A phenylalanine on a β-strand, followed directly by three acidic residues, marked the site on this HIT family hydrolase. The binder was an antibody Fv with a heavy chain (HC) and a light chain (LC). All structures and binding effects described here were inferred by computation, and none was observed experimentally.

Target sequence: MDCFGCRLANHMEETNVVFEDEYITCILDIDPLNEGHTLILPKIHYKEPEEIDESTMKAINKASVMISRALKAIYNPDGITIMQNGGIFNDLGHYHMHVFPRYKDDGFGWIEPEKPSIKDLKQVKSRITEGLTKLK

Starting Fv: VH: EVKLDETGGGLVQPGRPMKLSCVASGFDFNIYPMNWVRQSPEKGLEWVAQIGPVILLYETYYSDSVKGRFTISRDDSKSSVYLQMNNLRAEDMGIYYCTSFVANNSYWGQGTLVTVSA VL: DVVMTQTPLSLPVSLGDQASISCRSSQSLLDDKGNHLLHWYLQKPGQSPKLLIYKVTDRASGVPDRFSGSGSGTDFTLKISRVEAEDLGVYFCSQLRDHPRTFGGGTKLEIK

Predicted structure:
Amino acid sequence: MDCFGCRLANHMEETNVVFEDEYITCILDIDPLNEGHTLILPKIHYKEPEEIDESTMKAINKASVMISRALKAIYNPDGITIMQNGGIFNDLGHYHMHVFPRYKDDGFGWIEPEKPSIKDLKQVKSRITEGLTKLK
Amino acid sequence: EVKLDETGGGLVQPGRPMKLSCVASGFDFNIYPMNWVRQSPEKGLEWVAQIGPVILLYETYYSDSVKGRFTISRDDSKSSVYLQMNNLRAEDMGIYYCTSFVANNSYWGQGTLVTVSA
Amino acid sequence: DVVMTQTPLSLPVSLGDQASISCRSSQSLLDDKGNHLLHWYLQKPGQSPKLLIYKVTDRASGVPDRFSGSGSGTDFTLKISRVEAEDLGVYFCSQLRDHPRTFGGGTKLEIK
Repeated sequence: MDCFGCRLANHMEETNVVFEDEYITCILDIDPLNEGHTLILPKIHYKEPEEIDESTMKAINKASVMISRALKAIYNPDGITIMQNGGIFNDLGHYHMHVFPRYKDDGFGWIEPEKPSIKDLKQVKSRITEGLTKLK
Repeated sequence: EVKLDETGGGLVQPGRPMKLSCVASGFDFNIYPMNWVRQSPEKGLEWVAQIGPVILLYETYYSDSVKGRFTISRDDSKSSVYLQMNNLRAEDMGIYYCTSFVANNSYWGQGTLVTVSA
Repeated sequence: DVVMTQTPLSLPVSLGDQASISCRSSQSLLDDKGNHLLHWYLQKPGQSPKLLIYKVTDRASGVPDRFSGSGSGTDFTLKISRVEAEDLGVYFCSQLRDHPRTFGGGTKLEIK
């Protein structure tokens, strides 16, 4: 098994596990954005969310909701961020969902690129709906 | 090192209740779901119930054959899981195991026999 | 519920033989990417089940490499390359893809 994410999810690396079942392993991030930052990893090597089987995705979603509730109770934050990166932006190469508490002025936020905006949302809508129709 | 030990089985008449207990050791019990699985000659292995750990707010799930009659519970301070079985039927007869999936392995106790006889 | 059907029900062997046990599901266990949640257990006489193989092919800790799992979709196979005395018992498959988890009826591996 040469995927680091697989090793994390399957007890081949030293981790701080907060939940495990047959589908997922939830571990603390060792470089947290804020204390309590948790990673949810499927045990099967999935890269993108559309690959994930229904039972595993249900387990991921439930864990994200319950971890969010736990973090709220423990840390009383201003909010919770749930996020995932795909493609080249997934530095692990294994699907994982981040769940972490947020605070006003905590330094985390969007850094918006300077790009020409797409001018007309109706045009964007049409491009998407026509593109999806062709994929049927 | 991981050990699960079921108790509480025995002979019971149809329609009567019985409570099973399982004591766990050798792992961090508080972060794992716990399950009951039963085994009979007629039906083989059947999953019965699951209870989640505290992070899942102890959420419970039941097989359709036992819903409304059985209640799974846990006590983290005693590293124990329980199965309250009400209105027992002949179909409930068998060896009951508590199980958990810990560190990519499935652990089962030795089982406790439940005999339902008029 | 997903029905798991095992064949054969009894498999007599001589020590050193290869053994092959089949498990068939009533519904595909395959996702769009070929992944499956199917496990194999061995129950030795007088003992509780123990995990041998998880996720079709992955051996549990301490399981010898003479055990191998394969299959896809609805058809799964457990193979034992050289049967040893410690391998005797009843083998079960189990699917965890669809709730509730279900088990096969078992295959008894026994000496001829």

Numbering is sequential along each chain, and residues without an HC or LC prefix belong to the target. In the starting model, HC CDR1 and CDR2 covered Phe19, with CDR2 extending to helical Lys62, Met66, Ile67 and Arg69. HC CDR3 lay along the acidic stretch from Glu20 to Glu22, and the LC met the loops around Tyr23 and Ile44. Each mutant was compared with the reference, the best design up to that point, and only improvements were carried forward.

Against the reference, the mutant with valine in place of HC Phe101 lost on predicted affinity. This CDR3 ring had rested against Glu22 and Lys43, and the mutant could not be placed reliably on the target. Valine was probably too short to cover the aliphatic parts of those side chains.

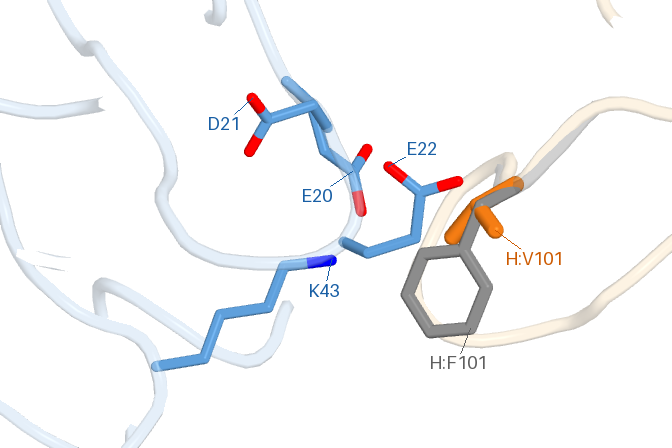
Valine in place of HC Phe101 near Glu20, Asp21, Glu22 and Lys43, with the old side chain gray, the new one orange and target residues blue. Each close-up shows one of several predicted models, with close polar atoms joined by dashes; the text goes by what most predictions agree on, which may be fewer bonds.

Where lysine was put in place of HC Val102, predicted affinity fell steeply. The CDR3 valine had only grazed Glu20, and no dependable binding mode emerged for the mutant. Although its charge complemented the glutamate, lysine may have been too long to fit.

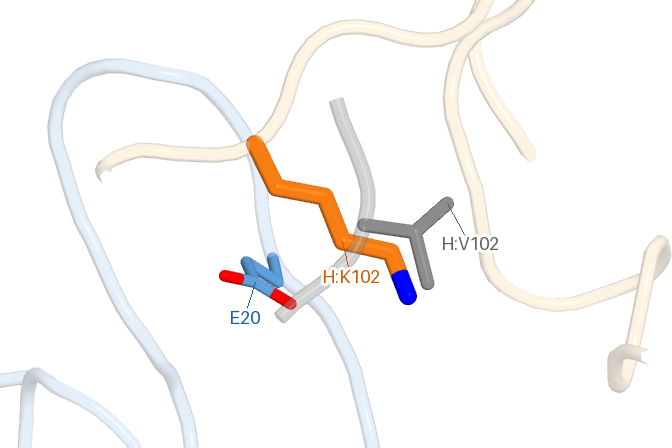
Lysine in place of HC Val102 near Glu20, overlaid on the reference pose.

With asparagine in place of HC Phe101, affinity was computed to be far lower. No credible complex replaced the one in which the ring met Glu22 and Lys43. Together with the valine result, this suggested a need for a large nonpolar surface, even among charged neighbors.

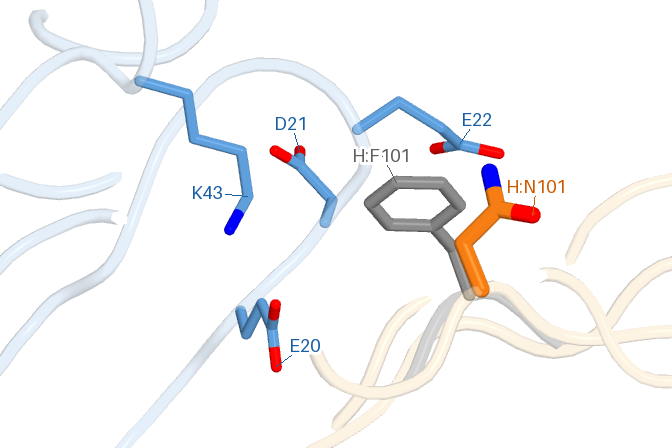
Asparagine in place of HC Phe101 near Glu20, Asp21, Glu22 and Lys43, overlaid on the reference pose.

Glutamine in place of LC Leu96 made for a worse predicted binder. The CDR3 leucine had lain against Glu22 and Tyr23, with a backbone hydrogen bond to the latter, whereas the mutant's position was uncertain. Glutamine retained the same backbone groups, so the loss of nonpolar packing was the likelier cause.

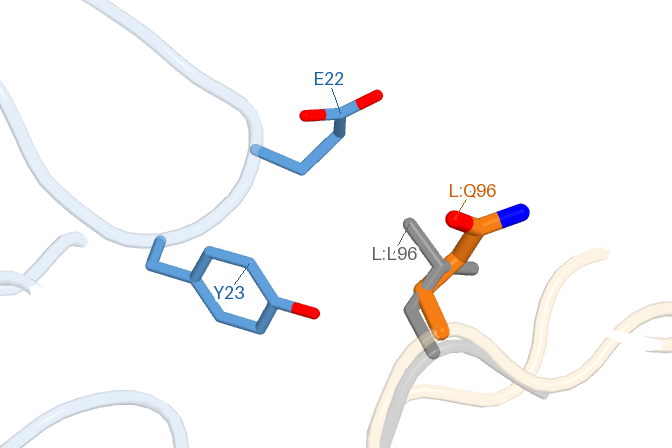
Glutamine in place of LC Leu96 near Glu22 and Tyr23, overlaid on the reference pose.

Tyrosine in place of HC Val102 was predicted to impair binding. The valine's marginal contact with Glu20 gave way to a poorly defined complex. Two larger side chains of different chemistry had now fared worse here, which pointed to limited room.

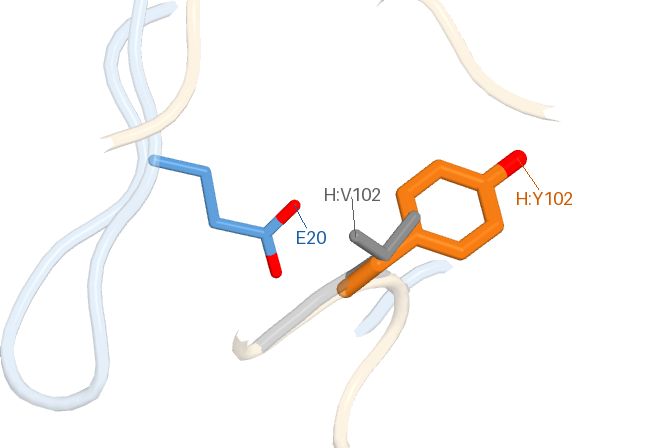
Tyrosine in place of HC Val102, shown with Glu20.

The mutant with phenylalanine in place of HC Leu56 beat the reference on predicted affinity. At this CDR2 position, leucine had touched Phe19 and Met66. The ring kept both contacts and also reached Lys62 and Ala63, while neighboring HC Ile55 picked up Ala70. The broader side chain apparently filled the nonpolar space between strand and helix more completely. This mutant became the reference.

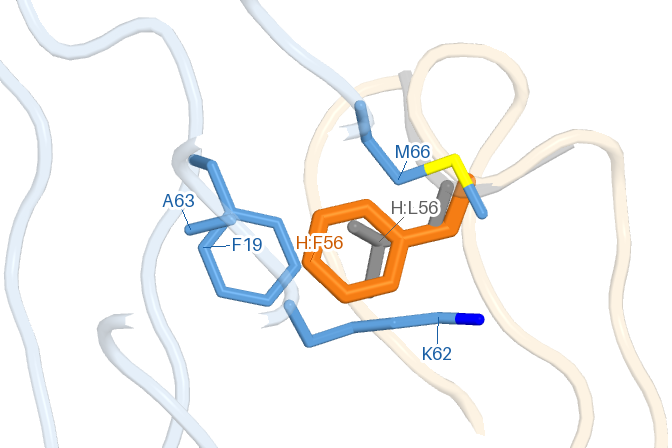
Phenylalanine in place of HC Leu56 among Phe19, Lys62, Ala63 and Met66.

Where phenylalanine was introduced in place of HC Pro53, computed affinity dropped sharply. The CDR2 proline had sat against Phe19, and the mutant had no well-defined orientation on the target. The ring may have crowded the strand, or the loop may have needed proline's rigidity.

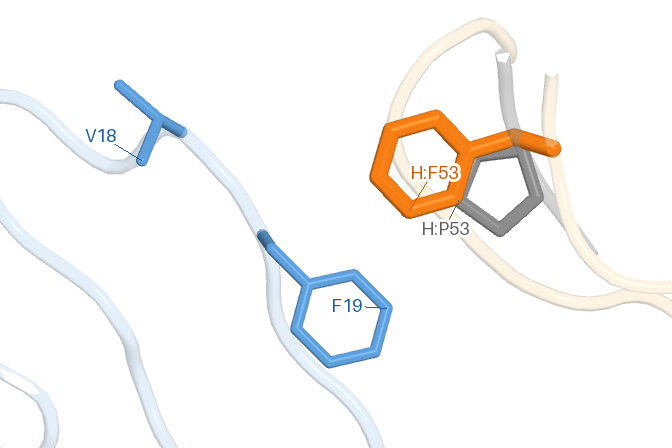
Phenylalanine in place of HC Pro53 beside Val18 and Phe19.

With tyrosine in place of LC Asn35, predicted affinity was about the same. The CDR1 asparagine had no persistent contact in this reference, whereas tyrosine lay against Ile44 and His45, and HC Phe101 gained Asp21. The added contacts brought no clear benefit, and asparagine was kept.

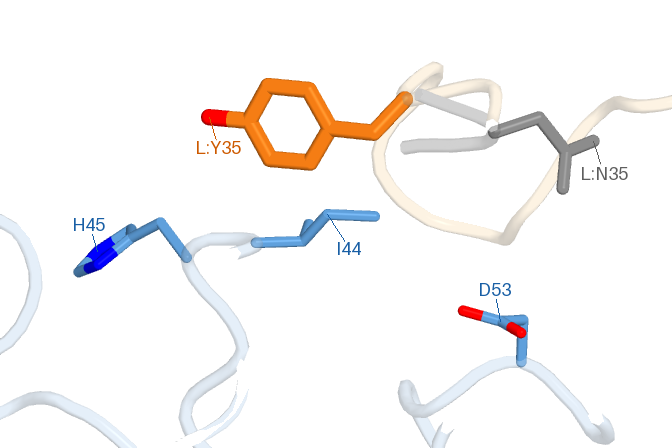
Tyrosine in place of LC Asn35 near Ile44, His45 and Asp53.

Leucine in place of LC Pro100 made for a better predicted binder. Neither residue made lasting contact with the target from this CDR3 position, but the interface shifted elsewhere. LC Asp31 came against Asp53, LC Asp32 hydrogen-bonded to the Glu54 backbone, and HC Phe101 traded Lys43 for Asp21. LC Leu37 lost Ile44, and LC Lys55 lost its hydrogen bond to the Lys43 backbone. Removing the proline may have let the LC settle differently, although this mixed exchange did not clearly explain the gain. The mutation was carried into the new reference.

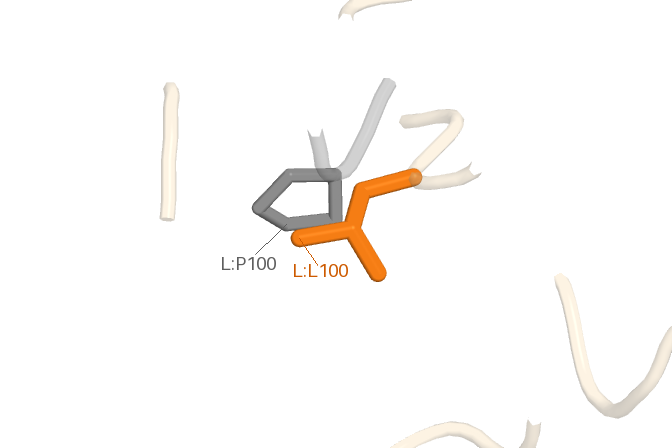
Leucine in place of LC Pro100, with no target residue near enough to be drawn.

Leucine in place of HC Ile55 was computed to improve binding. Isoleucine had contacted Phe19 and Ile67 from CDR2, and leucine added Met66 to both. Because the two are isomers, the gain probably came from shape, with the more distal branch fitting the helix better. This mutant took over as the reference.

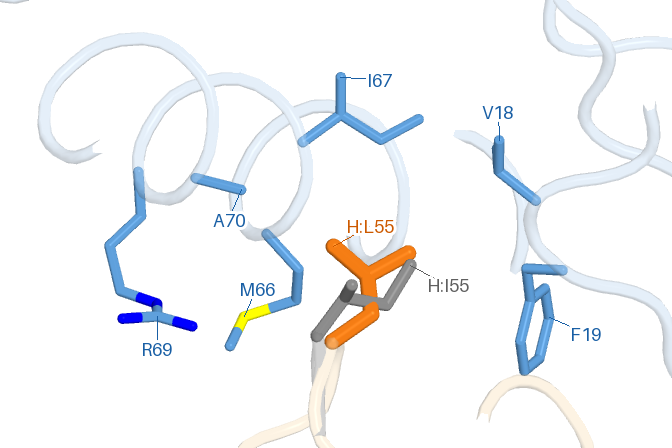
Leucine in place of HC Ile55 among Val18, Phe19, Met66, Ile67, Arg69 and Ala70.

Against the reference, the mutant with leucine in place of HC Tyr32 lost on modelled affinity. Both CDR1 residues touched Glu20, but only tyrosine hydrogen-bonded to it. HC Ala103 also lost its backbone bond to Glu20 and its contact with His11, and HC Phe101 left Asp21. New contacts of HC Val102 with Glu20 and HC Ala103 with Glu22 seemingly did not compensate for depriving the carboxylate of its partners.

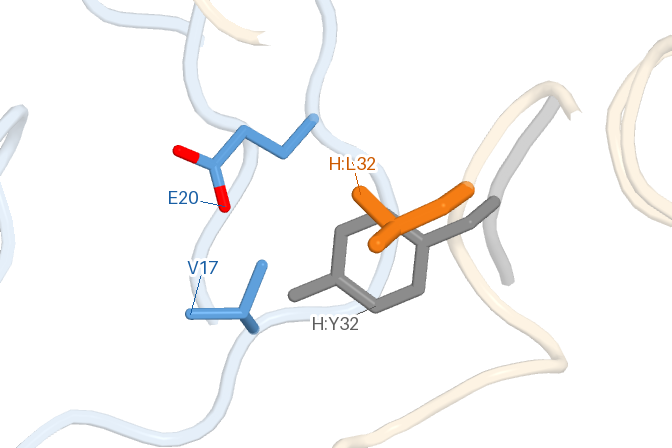
Leucine in place of HC Tyr32 near Val17 and Glu20.

Where glycine stood in place of HC Ala103, predicted affinity was essentially preserved. The contact between this CDR3 residue and His11 disappeared, but its backbone hydrogen bond to Glu20 survived, and HC Asn104 moved against His11. The methyl group thus seemed dispensable, though alanine stayed in the reference.

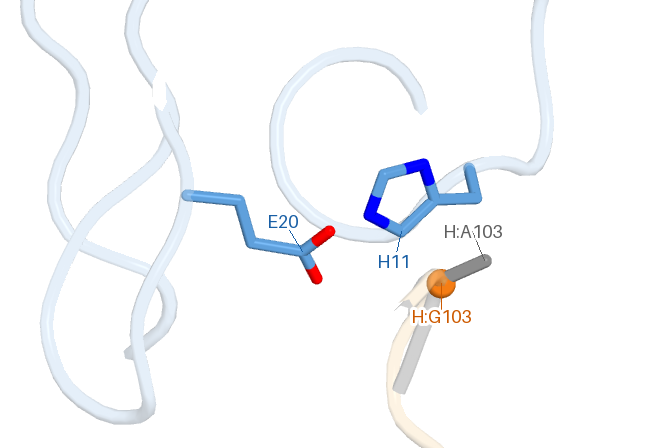
Glycine in place of HC Ala103 near His11 and Glu20.

With alanine in place of HC Pro53, modelled affinity was much lower. Alanine still touched Phe19, but HC Ile31 lost that residue, HC Leu57 lost Arg69, and LC Asp98 lost its backbone bond to Tyr23. Since both a smaller and a larger side chain had been costly, proline probably served to hold CDR2 in shape.

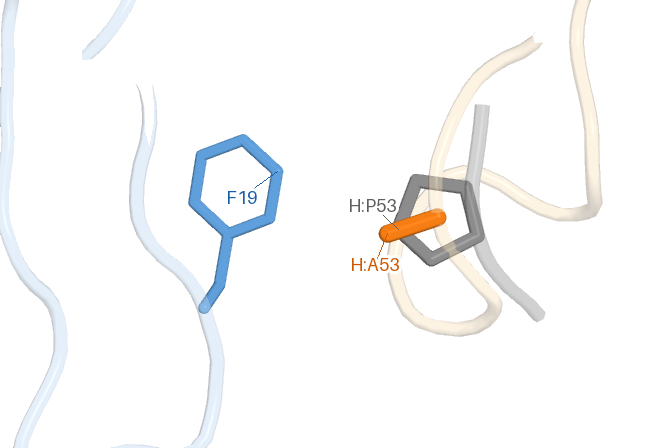
Alanine in place of HC Pro53 beside Phe19.

Glutamate in place of HC Asp28 left the predicted strength of binding roughly unchanged. The CDR1 aspartate had no stable partner on the target, the longer glutamate only brushed Val17, and HC Ile31 lost Phe19. The position appeared peripheral, and the mutation was not adopted.

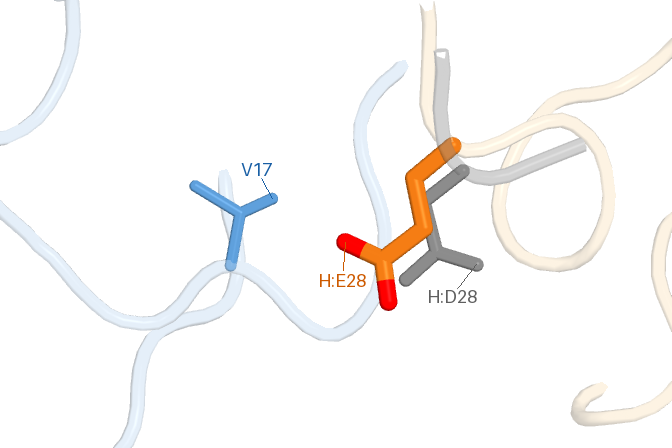
Glutamate in place of HC Asp28 near Val17.

Asparagine in place of LC His39 had no clear effect on computed binding. The CDR1 histidine had been just within reach of Glu22, and asparagine made no consistent contact. HC Phe101 and LC Lys55 regained their contacts with Lys43 without evident benefit, so histidine remained.

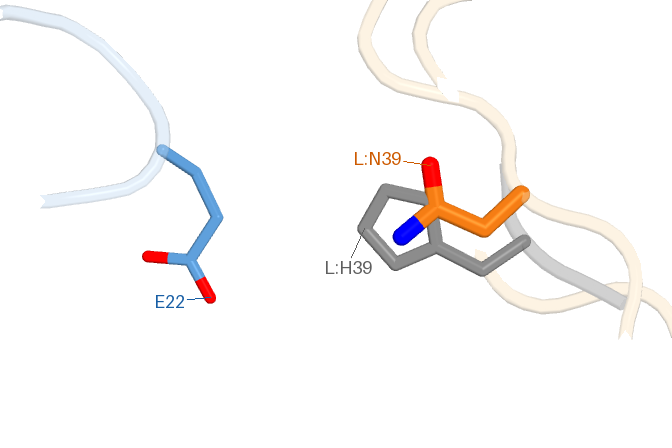
Asparagine in place of LC His39 near Glu22.

The mutant with phenylalanine in place of LC Leu37 roughly tied with the reference on predicted affinity. Both CDR1 side chains leaned on Tyr23, and the ring found no further partner. Either nonpolar residue seemed adequate, and leucine was retained.

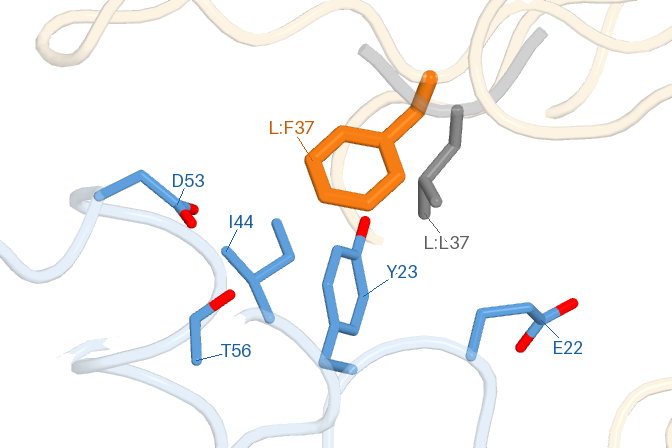
Phenylalanine in place of LC Leu37 near Glu22, Tyr23, Ile44, Asp53 and Thr56.

Where glutamate was put in place of LC Asp98, expected affinity held about level. The CDR3 backbone bond to Tyr23 persisted, and the longer side chain added a salt bridge to Lys58. Such pairs often yield little at a protein surface, where they compete with water. The reference kept its aspartate.

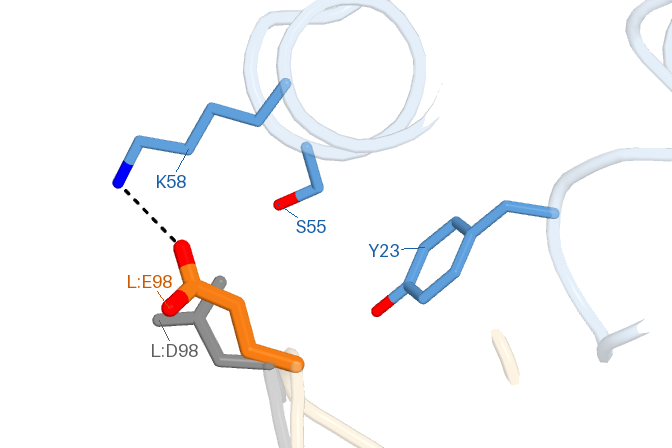
Glutamate in place of LC Asp98 near Tyr23, Ser55 and Lys58.

The best design overall carried leucine in place of HC Ile55, phenylalanine in place of HC Leu56 and leucine in place of LC Pro100. It was predicted to bind far better than the starting Fv, and its interface was modelled with confidence.

Final Fv: VH: EVKLDETGGGLVQPGRPMKLSCVASGFDFNIYPMNWVRQSPEKGLEWVAQIGPVLFLYETYYSDSVKGRFTISRDDSKSSVYLQMNNLRAEDMGIYYCTSFVANNSYWGQGTLVTVSA VL: DVVMTQTPLSLPVSLGDQASISCRSSQSLLDDKGNHLLHWYLQKPGQSPKLLIYKVTDRASGVPDRFSGSGSGTDFTLKISRVEAEDLGVYFCSQLRDHLRTFGGGTKLEIK

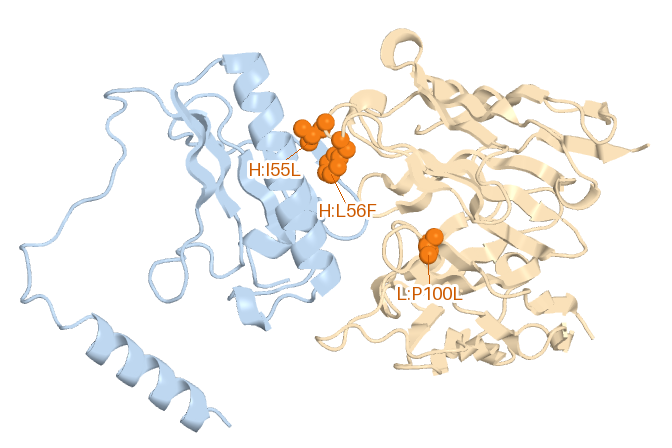
The final complex, with the target pale blue, the binder pale orange and side chains that differ from the start as orange spheres.

For this target, the predictions favored close nonpolar coverage of Phe19 and the adjacent helix around Met66 and Ile67, provided by HC Leu55 and aromatic HC Phe56, with proline kept at HC position 53. Along the acidic stretch, they favored a hydrogen-bond donor to Glu20 at HC Tyr32, a large ring against Glu22 at HC Phe101, and a compact residue at HC Val102. Nonpolar LC Leu96 was preferred to glutamine beside Glu22, and LC Leu100 seemed to help indirectly. Salt bridges from HC Glu59 to Lys62 and from LC Arg101 to Glu22 were present in both the starting and final models but were not tested.

The predictions argued against replacing HC Pro53, enlarging HC Val102, shrinking HC Phe101, making LC Leu96 polar or removing the hydrogen bond from HC Tyr32. Extra peripheral contacts, including a new salt bridge, offered no clear gain in predicted affinity.